Designing a minibinder against a Flavobacterium chalcone isomerase domain-containing protein

The target was a chalcone isomerase domain-containing protein from Flavobacterium: MRLFIISSFILFFSSISAQENKIDYISFKYDISNIVFSDVEIFIVKSFQQSNYYDVTVKYYKFKDQVEKKLKLSPDEFNKILVQFKNIKNDDLFESFESGLDGATTSIEVGTLFYNSINYSIWGLHKEQTNKGSKEFLKTIQMILKIADIKISDFN

The starting minibinder was: SEARREQNEAIERSAGSALRLLRRASPDVTARRRGNTVIFRGPARDPDAELVLITRYDDRGRVVSVSREERPREPAQ

Predicted structure:
């Protein structure tokens, strides 16, 4: 085995460790307040079992029955979502603020286990809006839904 | 003292938040506080072992270290 290959492997692990961020979880919620059995929750958290993976819990409804499925997400996949989340600009979100009846609220929260979090919660957001003020937020939603293999007509 | 009361409230809030988040993915996780240390326990892949997350707090109730250990499972209670 070449000594150069071992050195490259060590540097690779150091780079991955140096790139690891302080964010432990991403929580997605979609809720239509006037429609029962419409909630979708996707929770992604660093695995307690130290498997270098993130645990994904997806809760949604088939008809009236709440379904839960679980899957695993790699650190690279988690970081891609986080990078996209960090592209969200507050000014764009302010332009998306609306109110009304019979709409859905979509929220994304990221944070640490211990108390720090950032939460965006937007009412009435969907992919067909001509106002693209929430472009980066929509992209983040779509990445999370793709990872969870969930379709919500407002977004995909 | 008031400072100690504020420290205790900060530790309890921080540990409570962590426990709720950990339990969303791993319902069997428990927490026990020992002074300025909170110990989270949960299942490991090895059924004869458990994972322990040891969280230490400073005198202002801020997290200053987090370490993980795999230990032999404690006897059943």
């Amino acid at each position: 085995m070449r000594l150069f290959i071992i050195s490259s492997f060590i540097l690779f692990f150091s780079s991955i460790s140096a790139q690891e961020n302080k964010i432990d979880y991403i929580s997605f919620k979609y809720d239509i307040s006037n429609i029962v059995f419409s909630d979708v929750e996707i929770f992604i958290v660093k695995s307690f079992q130290q498997s270098n993976y993130y645990d994904v819990t997806v809760k949604y409804y088939k008809f009236k029955d709440q379904v839960e499925k679980k899957l695993k997400l790699s650190p690279d996949e988690f970081n891609k979502i986080l990078v996209q989340f960090k592209n969200i600009k507050n000014d764009d979100l302010f332009e998306s603020f609306e109110s009304g009846l019979d709409g859905a609220t979509t929220s994304i929260e990221v944070g640490t286990l211990f108390y720090n979090s950032i939460n965006y919660s937007i009412w009435g957001l969907h992919k067909e809006q001509t106002n693209k003020g929430s472009k980066e937020f929509l992209k983040t939603i779509q990445m999370i839904l793709k990872i969870a293999d969930i379709k919500i007509s407002d977004f995909n | 003292s008031e400072a100690r009361r504020e420290q205790n409230e900060a530790i309890e809030r921080s540990a409570g938040s962590a426990l709720r988040l950990l339990r969303r993915a791993s319902p069997d996780v428990t927490a026990r506080r020992r002074g300025n240390t909170v110990i989270f326990r949960g299942p490991a892949r090895d059924p004869d072992a458990e994972l322990v997350l040891i969280t230490r707090y400073d005198d202002r109730g801020r997290v200053v270290s987090v370490s993980r250990e795999e230990r032999p499972r404690e006897p059943a209670q």

All structures and changes in binding described here were computed, not measured.

The first variant, S17→R/T55→V, raised predicted affinity greatly and became the baseline. S17, on the binder's helix, had only grazed the target's L113. Arginine reached further, hydrogen bonding to the target's Y25 and the backbone of T112, L113 and N116, and lying against L113, F114 and Y115. Its guanidinium group suits a loop with exposed carbonyls. On the binder's third strand, V55 kept threonine's contact with the target's F114, now without a polar hydroxyl. Either substitution may have contributed.

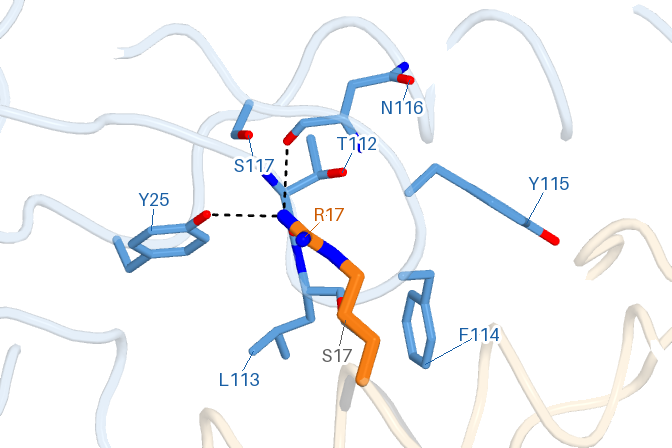
S17→R beside target Y25 and T112 to S117, with the old side chain gray, the new one orange and target residues blue. Each close-up shows one of several predicted models, with close polar atoms joined by dashes; the text follows the consensus of the predictions, so the two can differ.

With R17→E/L22→G/V29→H/D58→E, computed binding went down sharply, and the binder could not be placed reliably. Glutamate cannot donate arginine's hydrogen bonds, and glycine removed a leucine that had touched the target's F48 and L113. Histidine also put a polar ring where V29 had met that same F48.

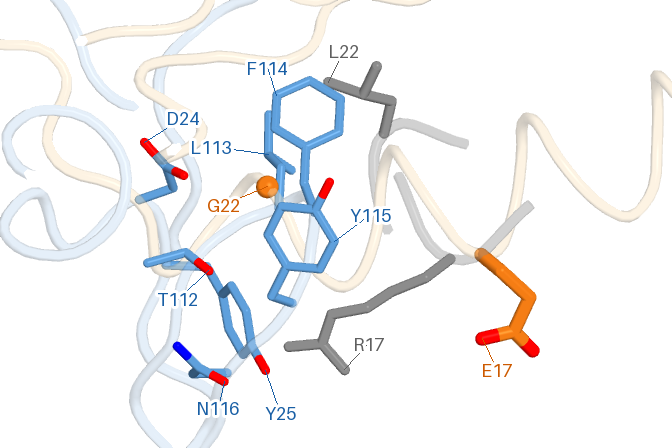
R17→E/L22→G, overlaid on the baseline pose near target D24, Y25 and T112 to N116.

Predicted binding was also much reduced by S14→I/L21→W/D58→Q/G61→F, which left the complex uncertain. Isoleucine lacked S14's hydroxyl for bonding to the backbone of the target's F114. Tryptophan may have been too large for L21's place among target Y25, F43 and L113, and phenylalanine may have strained the loop where G61 bonded to target Y115.

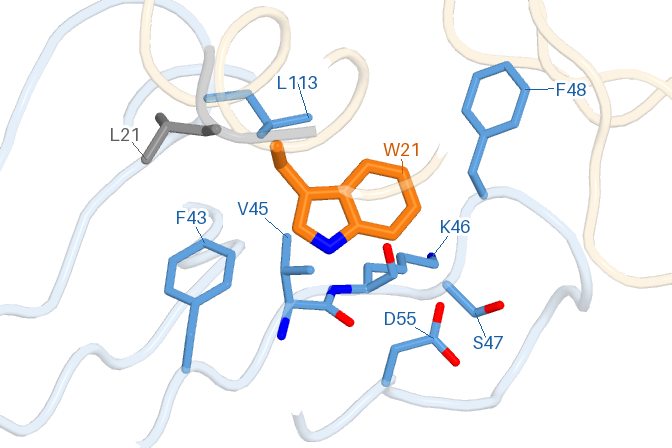
L21→W, overlaid on the baseline pose near target F43, V45, F48 and L113.

R17→K/A18→S/A25→R/R45→N gave far lower predicted affinity and no dependable model. Lysine kept the charge but could probably not reproduce arginine's spread of hydrogen bonds. The helix alanines had sat close to the target, A18 against L113 and F114 and A25 with its backbone bonded to K70, so added polarity or bulk may also have hurt.

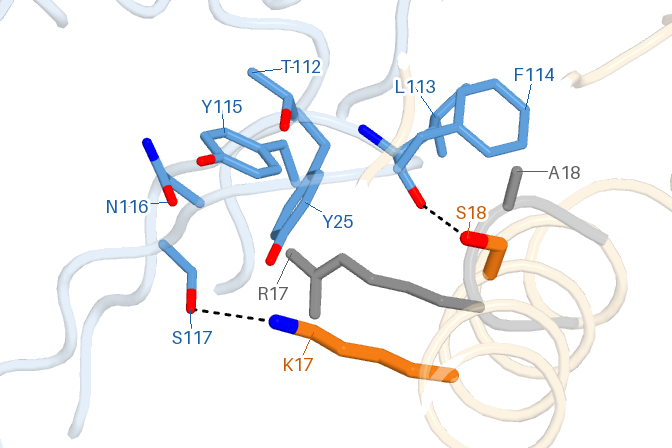
R17→K/A18→S with target Y25 and T112 to S117.

Computed binding fell steeply for S14→H/R17→S/L21→A/L22→A, and the binding geometry was unresolved. This variant gave up the arginine and trimmed two helix leucines that had covered the target's Y25, F43, F48 and L113, plausibly leaving too little nonpolar surface to bury.

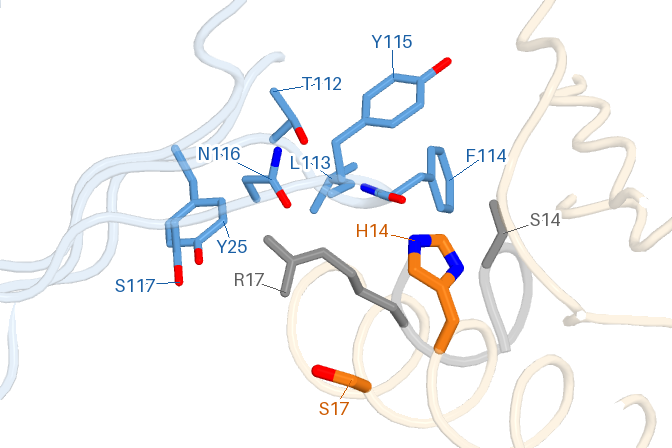
S14→H/R17→S with target Y25 and T112 to S117.

For L21→I/V63→P, predicted binding was reduced. I21 still touched the target's Y25 and L113, but no longer F43. In the binder's loop, P63 stayed against target F114 and Y115 but lost valine's backbone hydrogen bond to Y115, consistent with proline's lack of an amide hydrogen. The bonds from binder R24 and A25 to target S27 and K70 also disappeared.

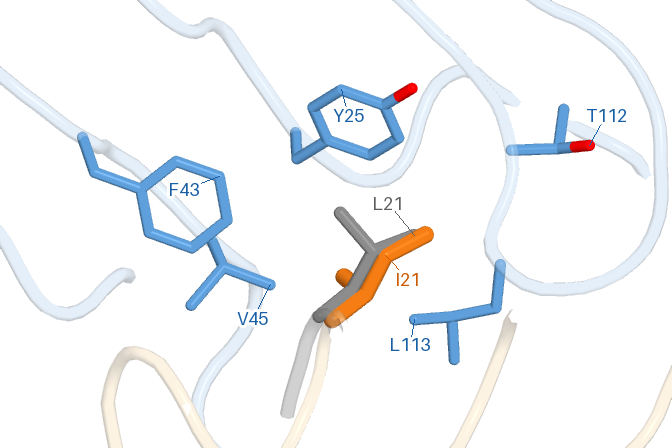
L21→I with target Y25, F43, V45, T112 and L113.

S14→H/L21→A/R24→S/R62→N lowered predicted affinity a great deal, with no trustworthy placement. R17 was retained, so it was evidently not sufficient. The variant replaced the serine bonded to the target's F114, shortened the leucine beside Y25 and removed the arginine bonded to S27. Binder R62 had been only a marginal contact.

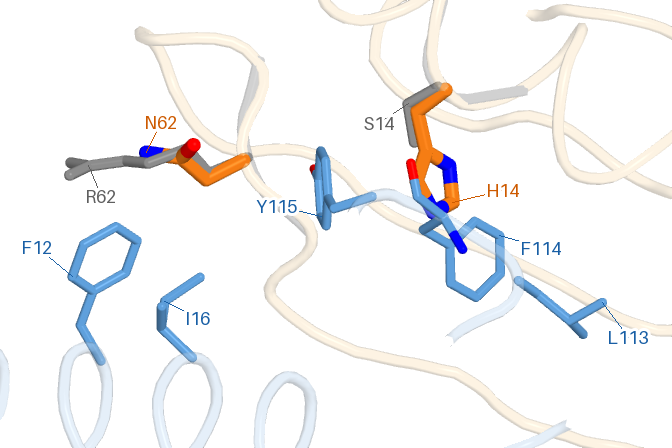
S14→H/R62→N, overlaid on the baseline pose near target I16 and L113 to Y115.

Under A18→I/A44→S/G61→I/V63→I, computed binding dropped heavily and the docking was indeterminate. Binder residues 18, 61 and 63 had all made backbone hydrogen bonds to the target's L113 or Y115. Such bonds need a close approach, which three larger side chains may have prevented.

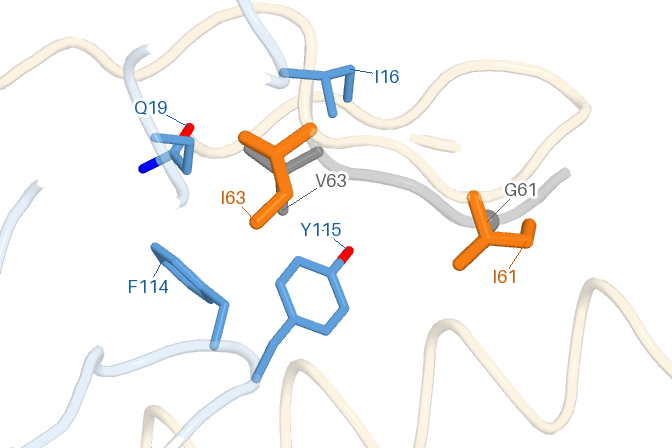
G61→I/V63→I, overlaid on the baseline pose near target I16, Q19, F114 and Y115.

Predicted affinity was lower with R24→S/R41→N/R45→L/V64→F. S24 still touched the target's F43 but lost the hydrogen bond to S27, presumably for lack of reach. Contacts at the other three positions stayed much the same, making that bond a likely, though not isolated, cause.

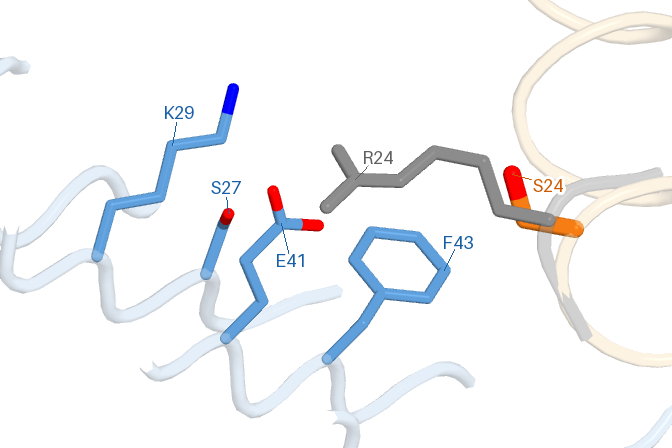
R24→S with target S27, K29, E41 and F43.

E2→R/S14→H/R24→S/R68→I reduced predicted binding severely and yielded no credible complex. R68, on the binder's fourth strand, had hydrogen bonded to the backbone of target S47, F48 and Q49, which isoleucine's side chain cannot do. With S14 and R24 also replaced, three polar anchors went at once.

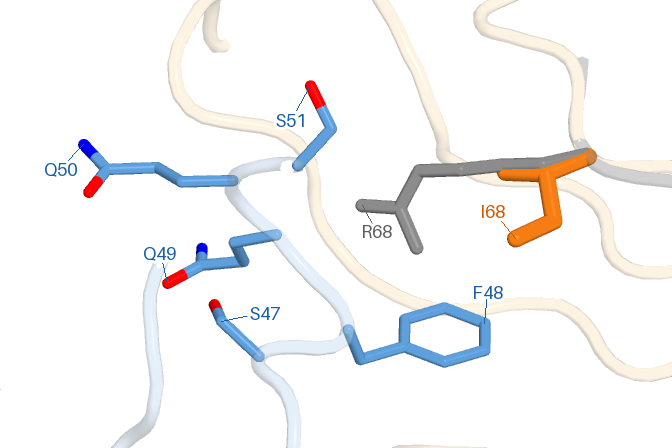
R68→I, overlaid on the baseline pose near target S47 to S51.

Computed binding went down with L21→Y/L51→F. Y21 gained hydrogen bonds to the target's Y25 and E109 but lost contact with L113, while F51, on the third strand, added target Q50 to its contacts with F48 and Q49. Binder S14 and R68 lost their bonds to the backbone of target F114 and S47, suggesting that the larger rings disturbed the fit elsewhere.

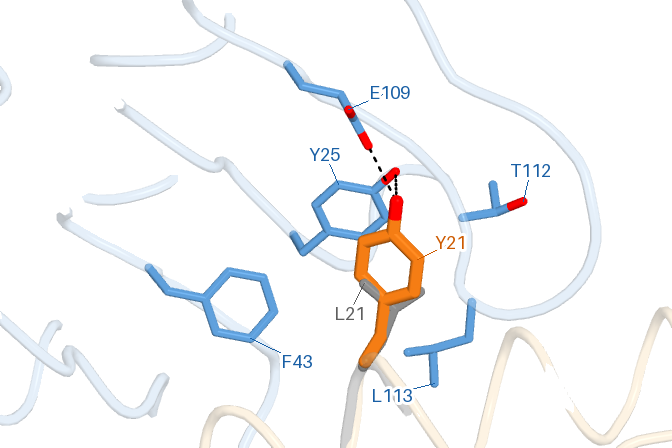
L21→Y with target Y25, F43, E109, T112 and L113.

A18→L/L51→F likewise reduced predicted binding, and the binder shifted. L18 still touched the target's L113 and F114, but the backbone bond to L113 was gone, as were S14's contacts with target F114 and Y115. Leucine may have wedged the helix away from this loop. F51 now touched only target F48.

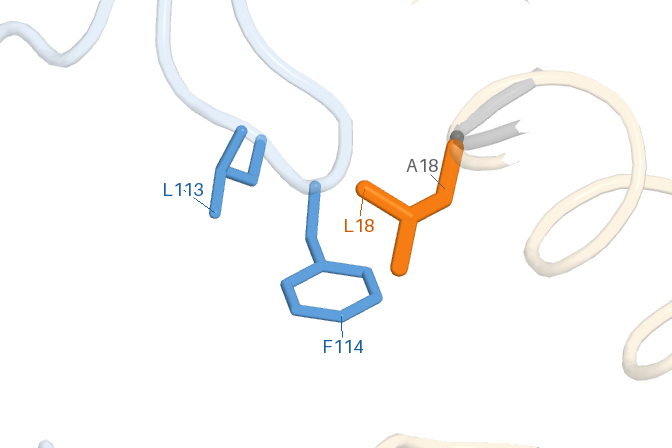
A18→L with target L113 and F114, the old binder overlaid on the new pose.

A44→L/R45→S/L51→T/L53→Q left predicted binding essentially unchanged. Binder loop residues 44 and 45 lost their contacts with the target's Q49 and Q50, while T51 kept leucine's contacts and Q53 settled against target F48. Binder S14 and P43 also lost hydrogen bonds. This edge seemed tolerant of polar residues, although gains and losses may have cancelled. The baseline was kept.

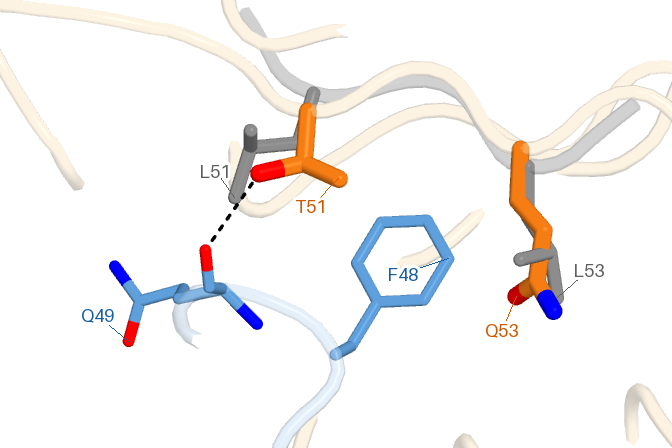
L51→T/L53→Q with target F48 and Q49.

Predicted affinity was far lower for R17→N/L21→Y/P43→N/V55→I, whose position on the target was uncertain. Asparagine was probably too short to replace arginine's network, and tyrosine had already featured in a weaker prediction. The variant also altered the proline whose backbone bonded to target Q49 and enlarged the valine against F114.

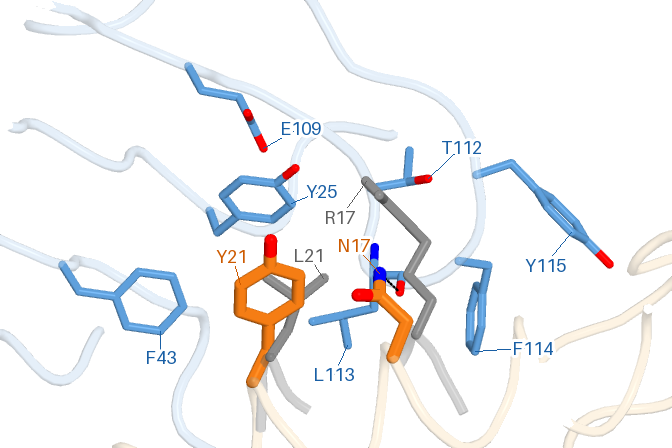
R17→N/L21→Y with target Y25, F43, E109 and T112 to Y115.

With P27→Y/F40→H/L53→I/V66→E, predicted binding was reduced. Y27, at a loop position previously out of contact, bonded to the target's S47, D55 and F48 backbone, and I53 met F48 and F114. However, H40 lost phenylalanine's contact with target F48, and E66 put a negative charge against target F114 and near target D24. Several contacts with the target's F114 and Y115 vanished, and these costs apparently outweighed the new bonds.

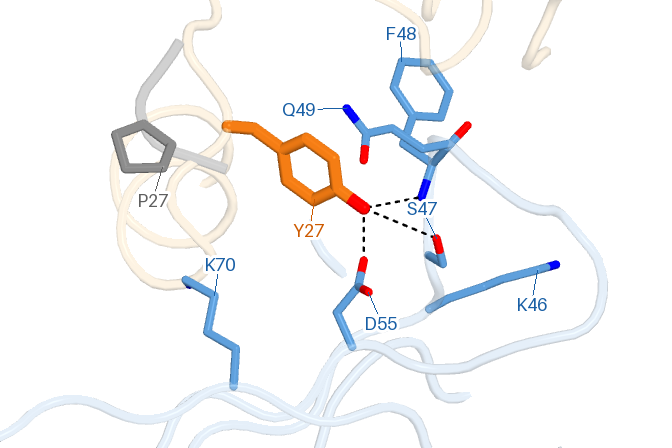
P27→Y with target K46 to Q49, D55 and K70.

L21→I/S26→V/R45→V/L51→I improved predicted binding and became the baseline. I21 again touched the target's Y25 and L113 without F43. V26 newly brushed target F48 and Q49, V45 kept the contact with Q50, and I51 retained only F48. Binder R17 and A18 lost hydrogen bonds to target L113, so the contacts did not explain the gain. Isoleucine at 21 had now appeared with both outcomes, suggesting that the accompanying substitutions mattered.

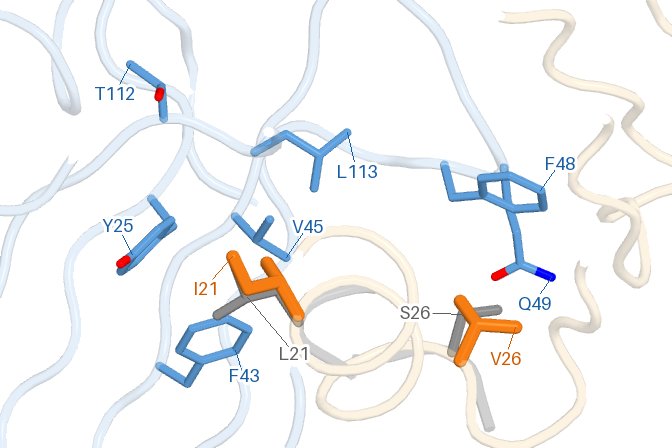
L21→I/S26→V with target Y25, F43, V45, F48, Q49, T112 and L113.

Computed binding went up with E9→A/S14→T/D28→E/R32→E, which was carried forward. S14 had touched only the target's Y115 in the preceding baseline, whereas T14 met both F114 and Y115, perhaps through its extra methyl group. Binder G61 lost its bond to target Y115. The other three positions made no lasting contact, but indirect effects could not be excluded.

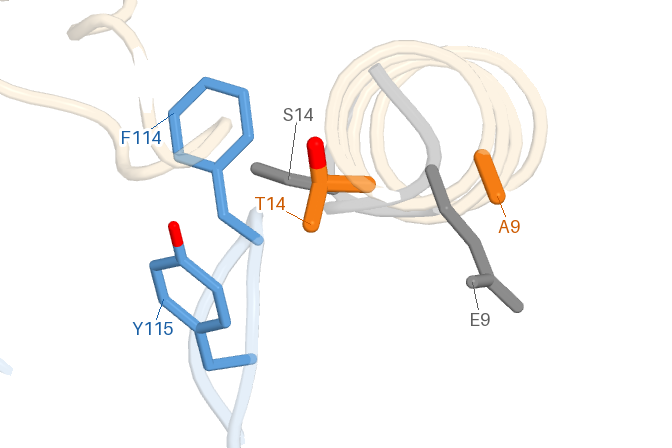
E9→A/S14→T with target F114 and Y115.

That variant was the best overall, with a confidently modelled interface and far higher predicted affinity than the start. It combined S17→R/T55→V, L21→I/S26→V/R45→V/L51→I and E9→A/S14→T/D28→E/R32→E, and its model again showed R17 bonded to the target's L113 backbone.

Its sequence was: SEARREQNAAIERTAGRALRILRRAVPEVTAERRGNTVIFRGPAVDPDAEIVLIVRYDDRGRVVSVSREERPREPAQ

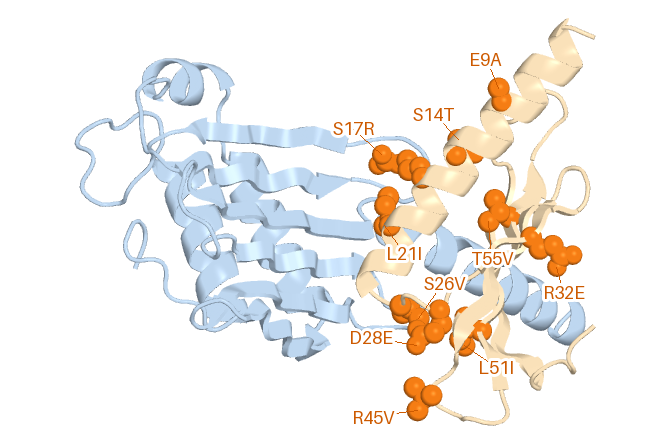
The final complex, with the target pale blue, the binder pale orange and side chains that differ from the start as orange spheres.

Taken together, the predictions favored a binder that gripped the target's T112 to N116 loop and covered Y25 and F48. Arginine at binder position 17 supplied hydrogen bonds to that loop and Y25, and every variant replacing it fared much worse, though always with other substitutions present. Around it, the models preferred small residues at 14 and 18, medium aliphatic ones at 21 and 22, and valines at 55, 63 and 66 against target F114. Valine at 29 and isoleucine at 51 covered target F48, while arginines at 24 and 68 bonded to target S27 and the F48 and Q49 backbone.

The predictions disfavored variants with bulk at binder positions 18 or 61, aromatic rings at 14, 21 or 51, proline at 63, negative charge at 66, or shortened helix leucines. They allowed more freedom at 44, 45 and 53, and new hydrogen bonds did not pay off when the close fit around the target's F114 and Y115 was lost.